# Mutational analysis of a nanobody against a phage integrase SAM-like domain

The nanobody covers a largely helical patch of its target, where a hydrophobic surface lies beside exposed backbone groups and an acidic loop residue. The target is an N-terminal phage integrase SAM-like domain-containing protein from Bacillota, and the sequence used may represent a single domain. All structures and outcomes here are model predictions, and experiments could show different effects on binding.

Target sequence: MRDFLKIFVNLYGTSKWSPSTFSSKVSSIENYINPIIGDWKLNEITTKGLSKYYNDLLSVPEVPRSNRKATGRCVQPANIKKIHDIIRCALNQAIRWE

Starting nanobody sequence: EVQLVESGGGLVQAGGFLRLSCELRGSAVSKYTMAWFRQAPGKEREFVAGMYKILLYDEFVKGRFTISRDNAKSTVYLQMSSLKPEDTAIYFCARAEPGYSLRNEGNYDYWGRGTQVTVSS

Backbone model:
Amino acid sequence: MRDFLKIFVNLYGTSKWSPSTFSSKVSSIENYINPIIGDWKLNEITTKGLSKYYNDLLSVPEVPRSNRKATGRCVQPANIKKIHDIIRCALNQAIRWE
Amino acid sequence: EVQLVESGGGLVQAGGFLRLSCELRGSAVSKYTMAWFRQAPGKEREFVAGMYKILLYDEFVKGRFTISRDNAKSTVYLQMSSLKPEDTAIYFCARAEPGYSLRNEGNYDYWGRGTQVTVSS
């Protein structure tokens, strides 16, 4: 997962995303995706495995933005949707690139 | 030289609490992924809790253990409460470069010697 996401960001993200979108998605990858599922093999990722990952995120304390204090609250459903959209887009692109 | 020095282990009764400390010498804890692993007799070493920007806990310890750090002292803590006999193990502190999965012990380049925690019934 992690190695593919580097390729995905460098090739797809740099051409498709605005600078602010790029920064936001990279932060989500570094804060929530790579630290938890970064070692997953792409060919072994399942919908059931991802559903467990998303449910586990609801118990993970939210990473504060760089200019804010930690709130102590966990990752919100809206943030999980953004993380899901990154993973879905990346896995769809993996299929196209083979 | 990078060194990890654990302390705070000991013997405690079930339902008790302990606070483990891990001093990172030679660099700042805020720059790295820091984690606690444990190994019970006859078992493989297992992830307990870890942090870089996120805090991540194994399901068995969630709600009972808290990982934290003090950047000024270059120290990571594991506050353990509601201890059970099943928590008896050698507890290891470990350091990894950020950007890797916290649960995978193979990502950690530096390990402490461990501190024994024994929970009696």

Numbering is sequential along each chain rather than by an antibody scheme. Initially, the nanobody's CDR2 lies against target Tyr32, Pro35, Ile36, Val60, Pro61 and Val63. CDR3 meets target Arg2, Pro35 and Asp39, and framework Lys62 touches target Ser59. All mutations are in the nanobody, and each step is compared with the parent, the best design up to that point.

## Step 1: Thr33Ser + Lys53Leu + Ile54Leu

Thr33 in CDR1 has no persistent target contact. In CDR2, Lys53 rests against target Val63, and Ile54 sits among target Tyr32, Pro35, Ile36, Val60 and Val63. The mutations are predicted to destabilize the complex strongly, leaving no reliable binding mode. Losing the long, charged side chain at 53 may matter, but its effect cannot be separated from the two conservative changes.

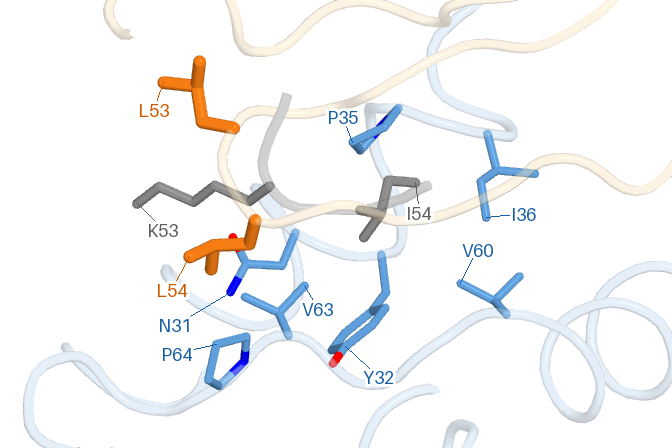
Ile54Leu and Lys53Leu overlaid on the parent's pose near target Tyr32, Pro35 and Val63, with old side chains gray, new ones orange and target residues blue. The close-ups each come from a single predicted structure, whose polar contacts are dashed; a bond that most other predictions lack is treated as absent in the text.

## Step 2: Ile54Leu + Ser101Lys + Leu102Val

Ile54 occupies the target's hydrophobic patch. In CDR3, Ser101 touches target Asp39, while Leu102 lies against target Pro35 and shares a backbone hydrogen bond with it. A large destabilization is predicted, and the variant cannot be placed with confidence. Lysine could in principle pair with Asp39, but may fit poorly here, and β-branched valine may cover the proline less well.

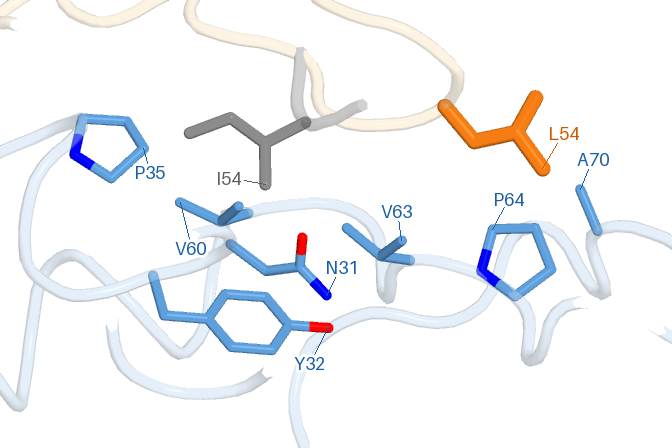
Ile54Leu overlaid on the parent's pose near target Tyr32, Pro35, Val60 and Val63.

## Step 3: Leu55Ile + Leu102Tyr

Leu55 in CDR2 contacts target Pro61, and Leu102 contacts target Pro35. This pair is predicted to stabilize the complex, and the variant becomes the parent.

Tyr102 keeps both the backbone hydrogen bond and the packing with Pro35. Ile55 only grazes target Val60 and Pro61, and Ile54 loses its contact with target Val63. Aromatic rings often sit favorably against proline, which could account for the gain, although the contacts themselves do not explain it.

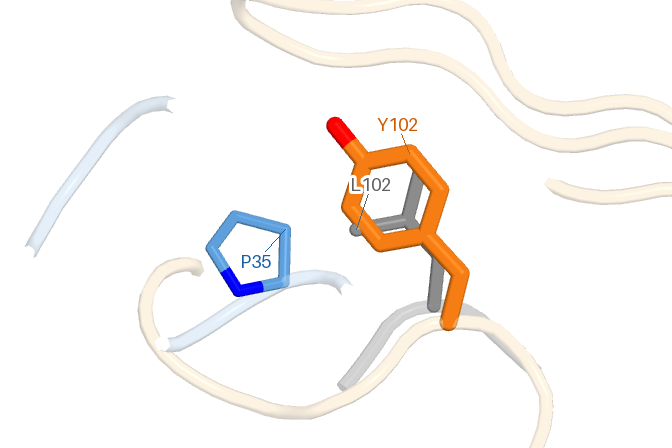
Leu102Tyr beside target Pro35.

## Step 4: Ile55Ala + Ser101Asn + Asn107Thr

Ile55 lies at the interface edge. In the new parent, Ser101 hydrogen-bonds to the backbone of target Asn34 and Ile36 and touches target Asp39, to which CDR3 Asn107 also hydrogen-bonds. The triple mutation is predicted to destabilize the complex severely, and no dependable pose emerges. Both CDR3 replacements remain polar, which suggests that reach and geometry matter around Asp39.

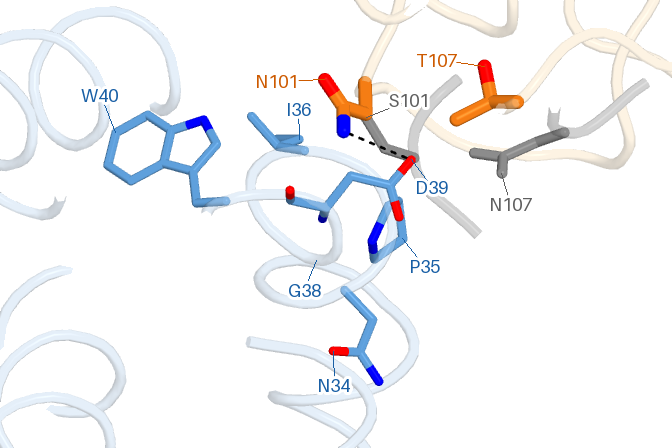
Ser101Asn and Asn107Thr near target Asn34, Ile36 and Asp39.

## Step 5: Lys53Asn + Ile54Tyr

Lys53 now brushes target Asn31 and Val63, and Ile54 contacts target Tyr32, Pro35, Ile36 and Val60. The prediction is a much less stable complex with an uncertain arrangement. Tyrosine may be too bulky for the space Ile54 fills, while asparagine gives up lysine's length and charge.

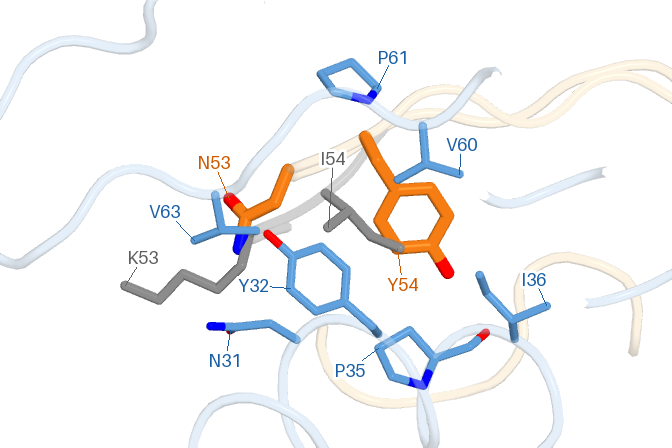
Ile54Tyr and Lys53Asn near target Asn31, Tyr32, Pro35 and Ile36.

## Step 6: Gly99Leu + Tyr100Asn + Tyr102Ile

In CDR3, Gly99 lightly touches target Arg2 and Asn34, Tyr100 lies against Arg2, and Tyr102 covers target Pro35. Together the mutations are predicted to destabilize the complex greatly, and the nanobody's position is unresolved. Both aromatic surfaces are lost, and a side chain at 99 may crowd the loop or restrict its conformation.

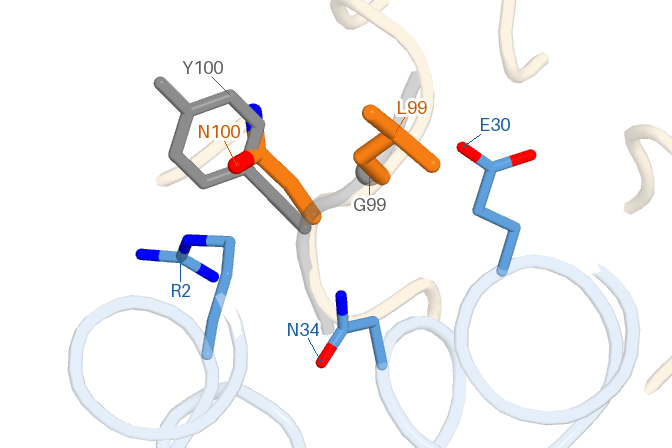
Tyr100Asn and Gly99Leu near target Arg2, Glu30 and Asn34.

## Step 7: Leu56Met + Gly99Arg + Tyr102Trp

Leu56 in CDR2 rests on target Ile36, Gly99 lies close to target Arg2, and Tyr102 meets target Pro35. The complex is predicted to be strongly destabilized, with no trustworthy pose. Arginine at 99 would add bulk and a like charge beside Arg2, and tryptophan may overfill the space at Pro35.

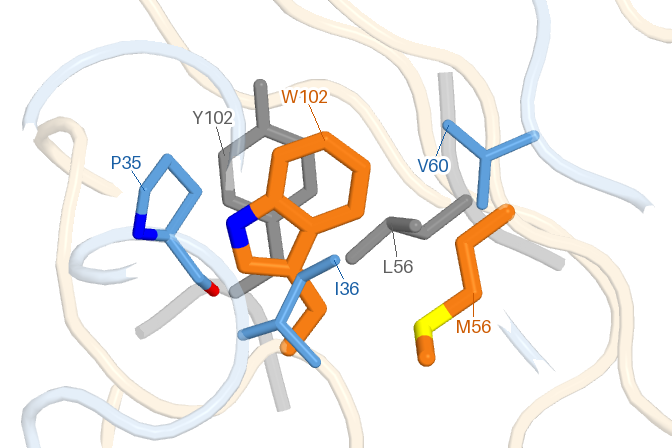
Leu56Met and Tyr102Trp near target Pro35, Ile36 and Val60.

## Step 8: Tyr102Arg + Asn104Asp

Tyr102 sits against target Pro35, and Asn104 in CDR3 hydrogen-bonds to target Asp39. These mutations are predicted to cause a large loss of stability, and no binding mode is well supported. Aspartate resembles asparagine in shape, but replaces a hydrogen-bond donor with a negative charge likely to repel Asp39. Removing the ring at 102 may add to the cost.

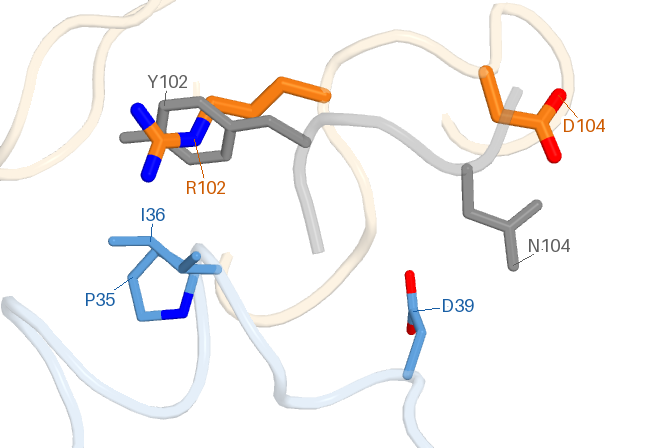
Tyr102Arg and Asn104Asp near target Pro35, Ile36 and Asp39.

## Step 9: Ile55Val + Leu56Val + Tyr102Trp

Ile55 skims target Val60 and Pro61, Leu56 contacts target Ile36, and Tyr102 contacts target Pro35. The combination is predicted to destabilize the complex sharply and yields no credible placement. Valine at 56 may fall short of Ile36. Tyr102Trp, shared with step 7, is also suspect, though it is not tested alone.

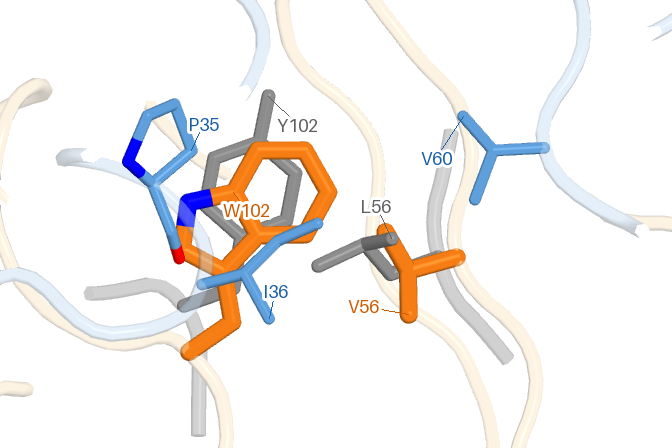
Tyr102Trp and Leu56Val near target Pro35, Ile36 and Val60.

## Step 10: Ile54His + Gly99Arg

Ile54 lies within the hydrophobic patch around target Tyr32 and Ile36, and Gly99 borders target Arg2 and Asn34. Predicted stability falls steeply, and the pose becomes unreliable. A polar imidazole probably suits the patch poorly, and arginine again brings positive charge close to Arg2.

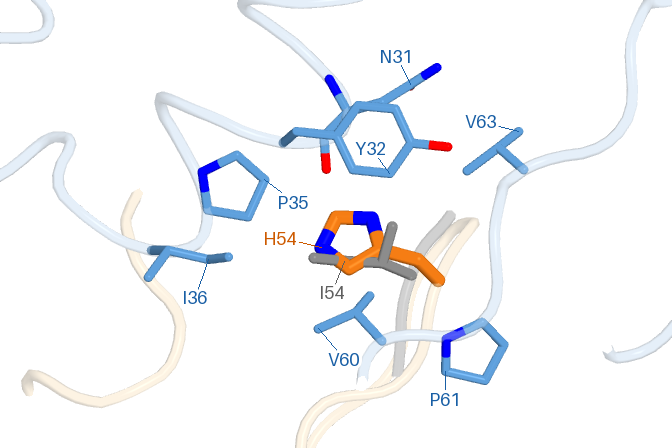
Ile54His overlaid on the parent's pose near target Tyr32, Pro35, Ile36 and Val60.

## Step 11: Tyr52Arg + Lys53Arg + Ser101Gln

Tyr52 in CDR2 makes no lasting target contact, and Lys53 only brushes target Asn31 and Val63. Ser101 bonds to the backbone of target Asn34 and Ile36. The mutations are predicted to stabilize the complex, and all are carried forward.

Arg53 forms a salt bridge with target Glu30, hydrogen-bonds to Asn31 and lies against Val63. Gln101 keeps the backbone bond with Asn34, contacts target Pro35, Ile36, Ile37 and Asp39, and hydrogen-bonds to the backbone of Ile36, Gly38 and Asp39. Arg52 still has no steady partner. The longer reach of the hydrogen-bonding groups at 53 and 101 plausibly explains the gain, but neither change is isolated.

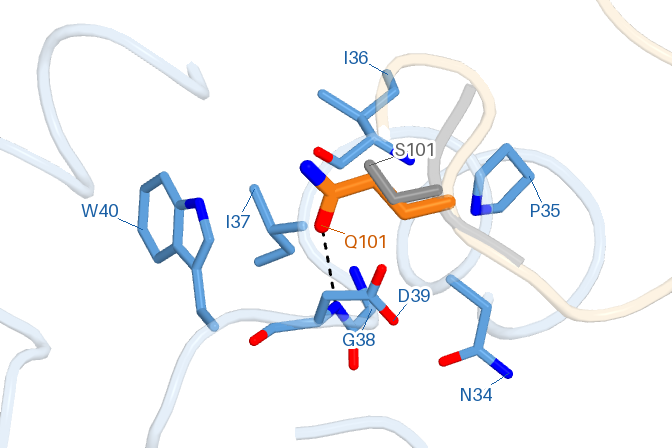
Ser101Gln beside target Asn34, Ile36, Gly38 and Asp39.

## Step 12: Leu56Ile + Tyr100Pro

Leu56 touches target Ile36, and Tyr100 lies along target Arg2. The pair is predicted to destabilize the complex heavily, leaving its geometry in doubt. Proline removes the ring and constrains the backbone just before the hydrogen bonds made by residue 101. Altered branching at 56 may also contribute.

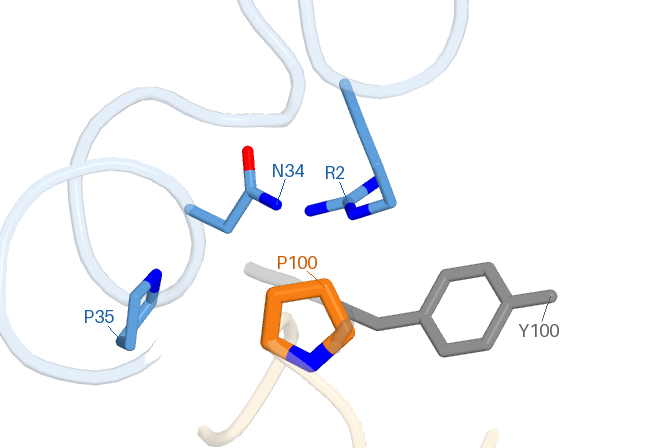
Tyr100Pro near target Arg2, Asn34 and Pro35.

## Step 13: Ile54Ala + Leu56Ala + Asn107Met

Ile54 and Leu56 cover the hydrophobic surface around target Ile36, and Asn107 hydrogen-bonds to target Asp39. A major destabilization is predicted, with no convincing docked structure. The alanines remove much of CDR2's nonpolar surface and methionine offers Asp39 no donor, so both regions are probably weakened.

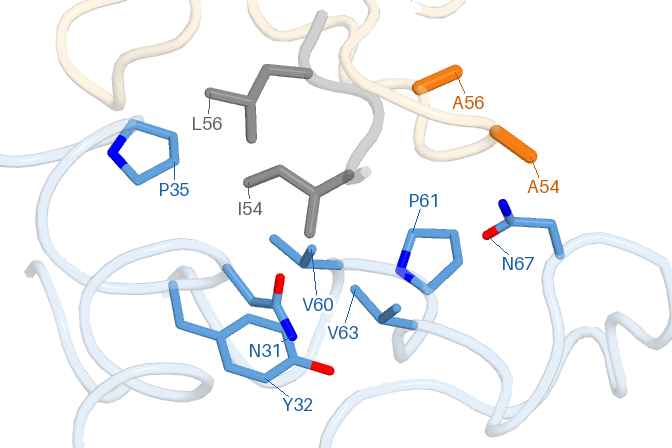
Ile54Ala and Leu56Ala overlaid on the parent's pose near target Tyr32, Pro35 and Val60.

## Step 14: Ile54Leu + Gln101Ser + Asn107Arg

Ile54 contacts target Tyr32, Pro35, Ile36 and Val60. Gln101 bonds along the target backbone between Asn34 and Asp39, and Asn107 hydrogen-bonds to Asp39. This set is predicted to stabilize the complex and defines the new parent.

Leu54 keeps the hydrophobic contacts and also reaches target Val63, while Arg107 forms a salt bridge with Asp39. Ser101 has less packing surface than glutamine but retains the hydrogen bonds and adds one from its own backbone to Asp39. Nanobody Gly99 gains a backbone hydrogen bond to target Arg2, and Tyr100 now touches Asp39.

The salt bridge and fuller hydrophobic coverage are likely contributors. Since leucine is accommodated at 54, the losses in steps 1 and 2 probably arise from the accompanying mutations or the different background.

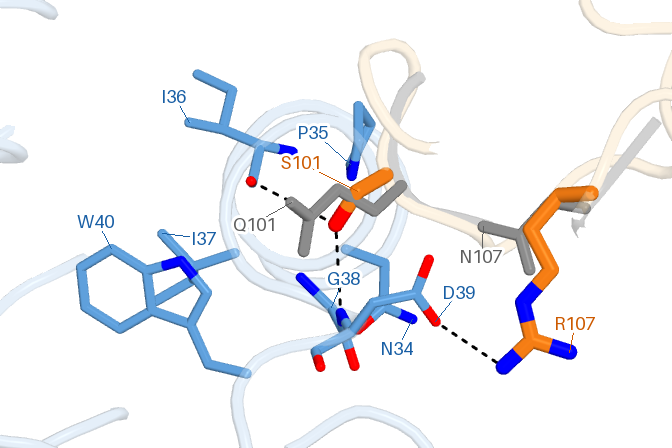
Gln101Ser and Asn107Arg near target Asn34, Ile36, Gly38 and Asp39.

## Step 15: Ile55Lys + Tyr100Gly + Tyr102Asn

Ile55 grazes target Val60 and Pro61, Tyr100 contacts target Arg2 and Asp39, and Tyr102 covers target Pro35. The variant is predicted to form a far less stable complex whose pose is undetermined. As in step 6, both tyrosine rings are removed, probably stripping CDR3 of packing, and lysine adds charge beside a nonpolar edge.

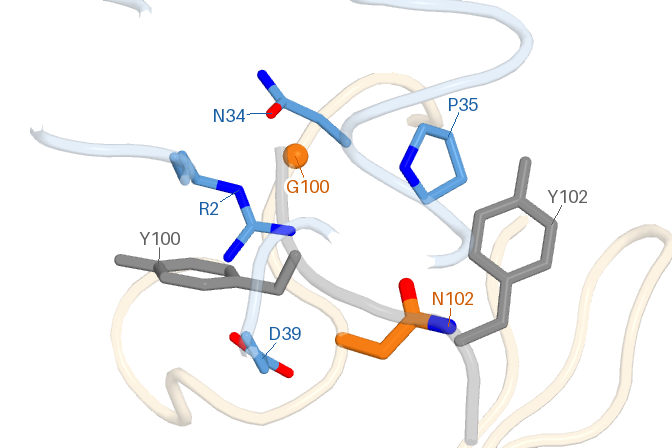
Tyr100Gly and Tyr102Asn near target Arg2, Pro35 and Asp39.

## Step 16: Leu54Ser + Tyr102Asp + Asn104Asp

Leu54 fills the hydrophobic patch, Tyr102 rests on target Pro35, and Asn104 touches and hydrogen-bonds to target Asp39. The mutations are predicted to destabilize the complex substantially, and no reliable orientation remains. Serine is probably too small and polar for the patch, and the aspartates bring negative charge toward an acidic part of the target.

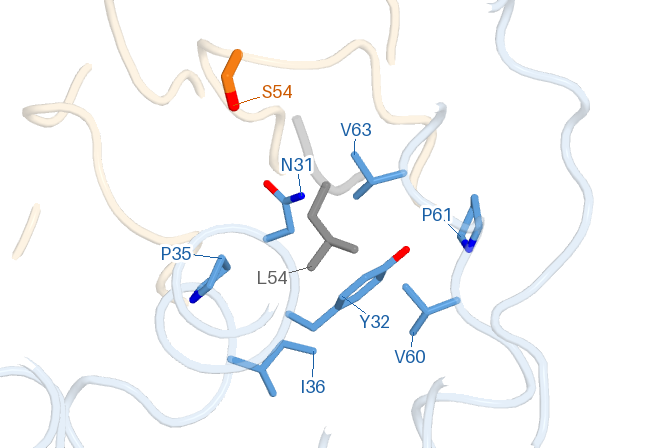
Leu54Ser overlaid on the parent's pose near target Tyr32, Pro35, Ile36 and Val63.

## Step 17: Arg53Thr + Gly99Asp + Ser101Lys

Arg53 hydrogen-bonds to target Asn31 and touches target Val63. Gly99 bonds through its backbone to target Arg2, and Ser101 bonds to the target backbone around Gly38. Strong destabilization is predicted, without a well-defined binding mode. Threonine lacks arginine's reach, and the other changes may disturb the close backbone fit, even though their charges complement Arg2 and Asp39.

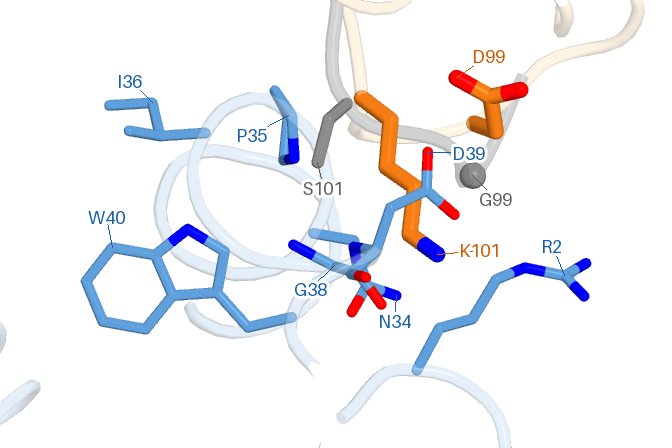
Ser101Lys and Gly99Asp overlaid on the parent's pose near target Arg2, Asn34 and Asp39.

## Final design and interface preferences

The best design is that of step 14, which differs from the start by Tyr52Arg + Lys53Arg + Ile54Leu + Leu55Ile + Leu102Tyr + Asn107Arg. Its interface is modelled with confidence, and the complex is predicted to be far more stable than the starting one.

Final nanobody sequence: EVQLVESGGGLVQAGGFLRLSCELRGSAVSKYTMAWFRQAPGKEREFVAGMRRLILYDEFVKGRFTISRDNAKSTVYLQMSSLKPEDTAIYFCARAEPGYSYRNEGRYDYWGRGTQVTVSS

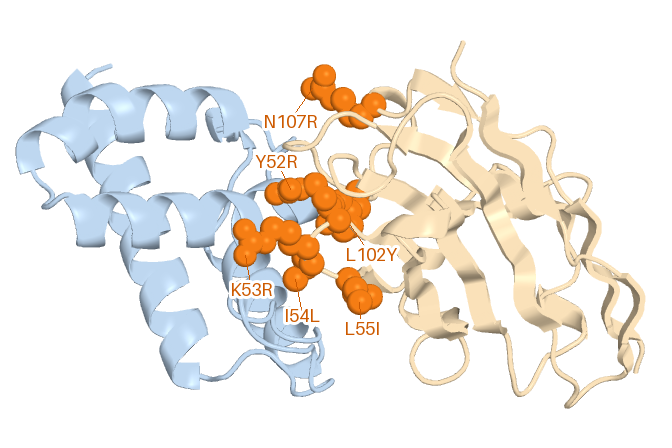
The whole final complex, with the target pale blue, the nanobody pale orange and side chains that differ from the start as orange spheres.

In CDR2, the predictions favor a medium-sized aliphatic residue at 54, leucine or isoleucine, against target Tyr32, Pro35, Ile36, Val60 and Val63, supported by Leu56 on Ile36. A long basic side chain suits position 53, where arginine reaches target Asn31 and Val63, although its salt bridge with Glu30 does not persist in the final model. Framework Lys62 adds a hydrogen bond to target Ser59.

In CDR3, they favor glycine at 99 and tyrosine at 100 beside target Arg2, serine or glutamine at 101 to engage the target backbone, and tyrosine at 102 over Pro35. Target Asp39 is best met by donors and positive charge, supplied by Asn104 and Arg107.

Because every step combines mutations, individual penalties remain inferences. The predictions disfavor small, polar or aromatic residues at 54, shorter side chains at 53 and 56, any tested replacement of Gly99 or Tyr100, and lysine or asparagine at 101. They also argue against β-branched, polar or oversized replacements for Tyr102, and against acidic residues facing target Asp39.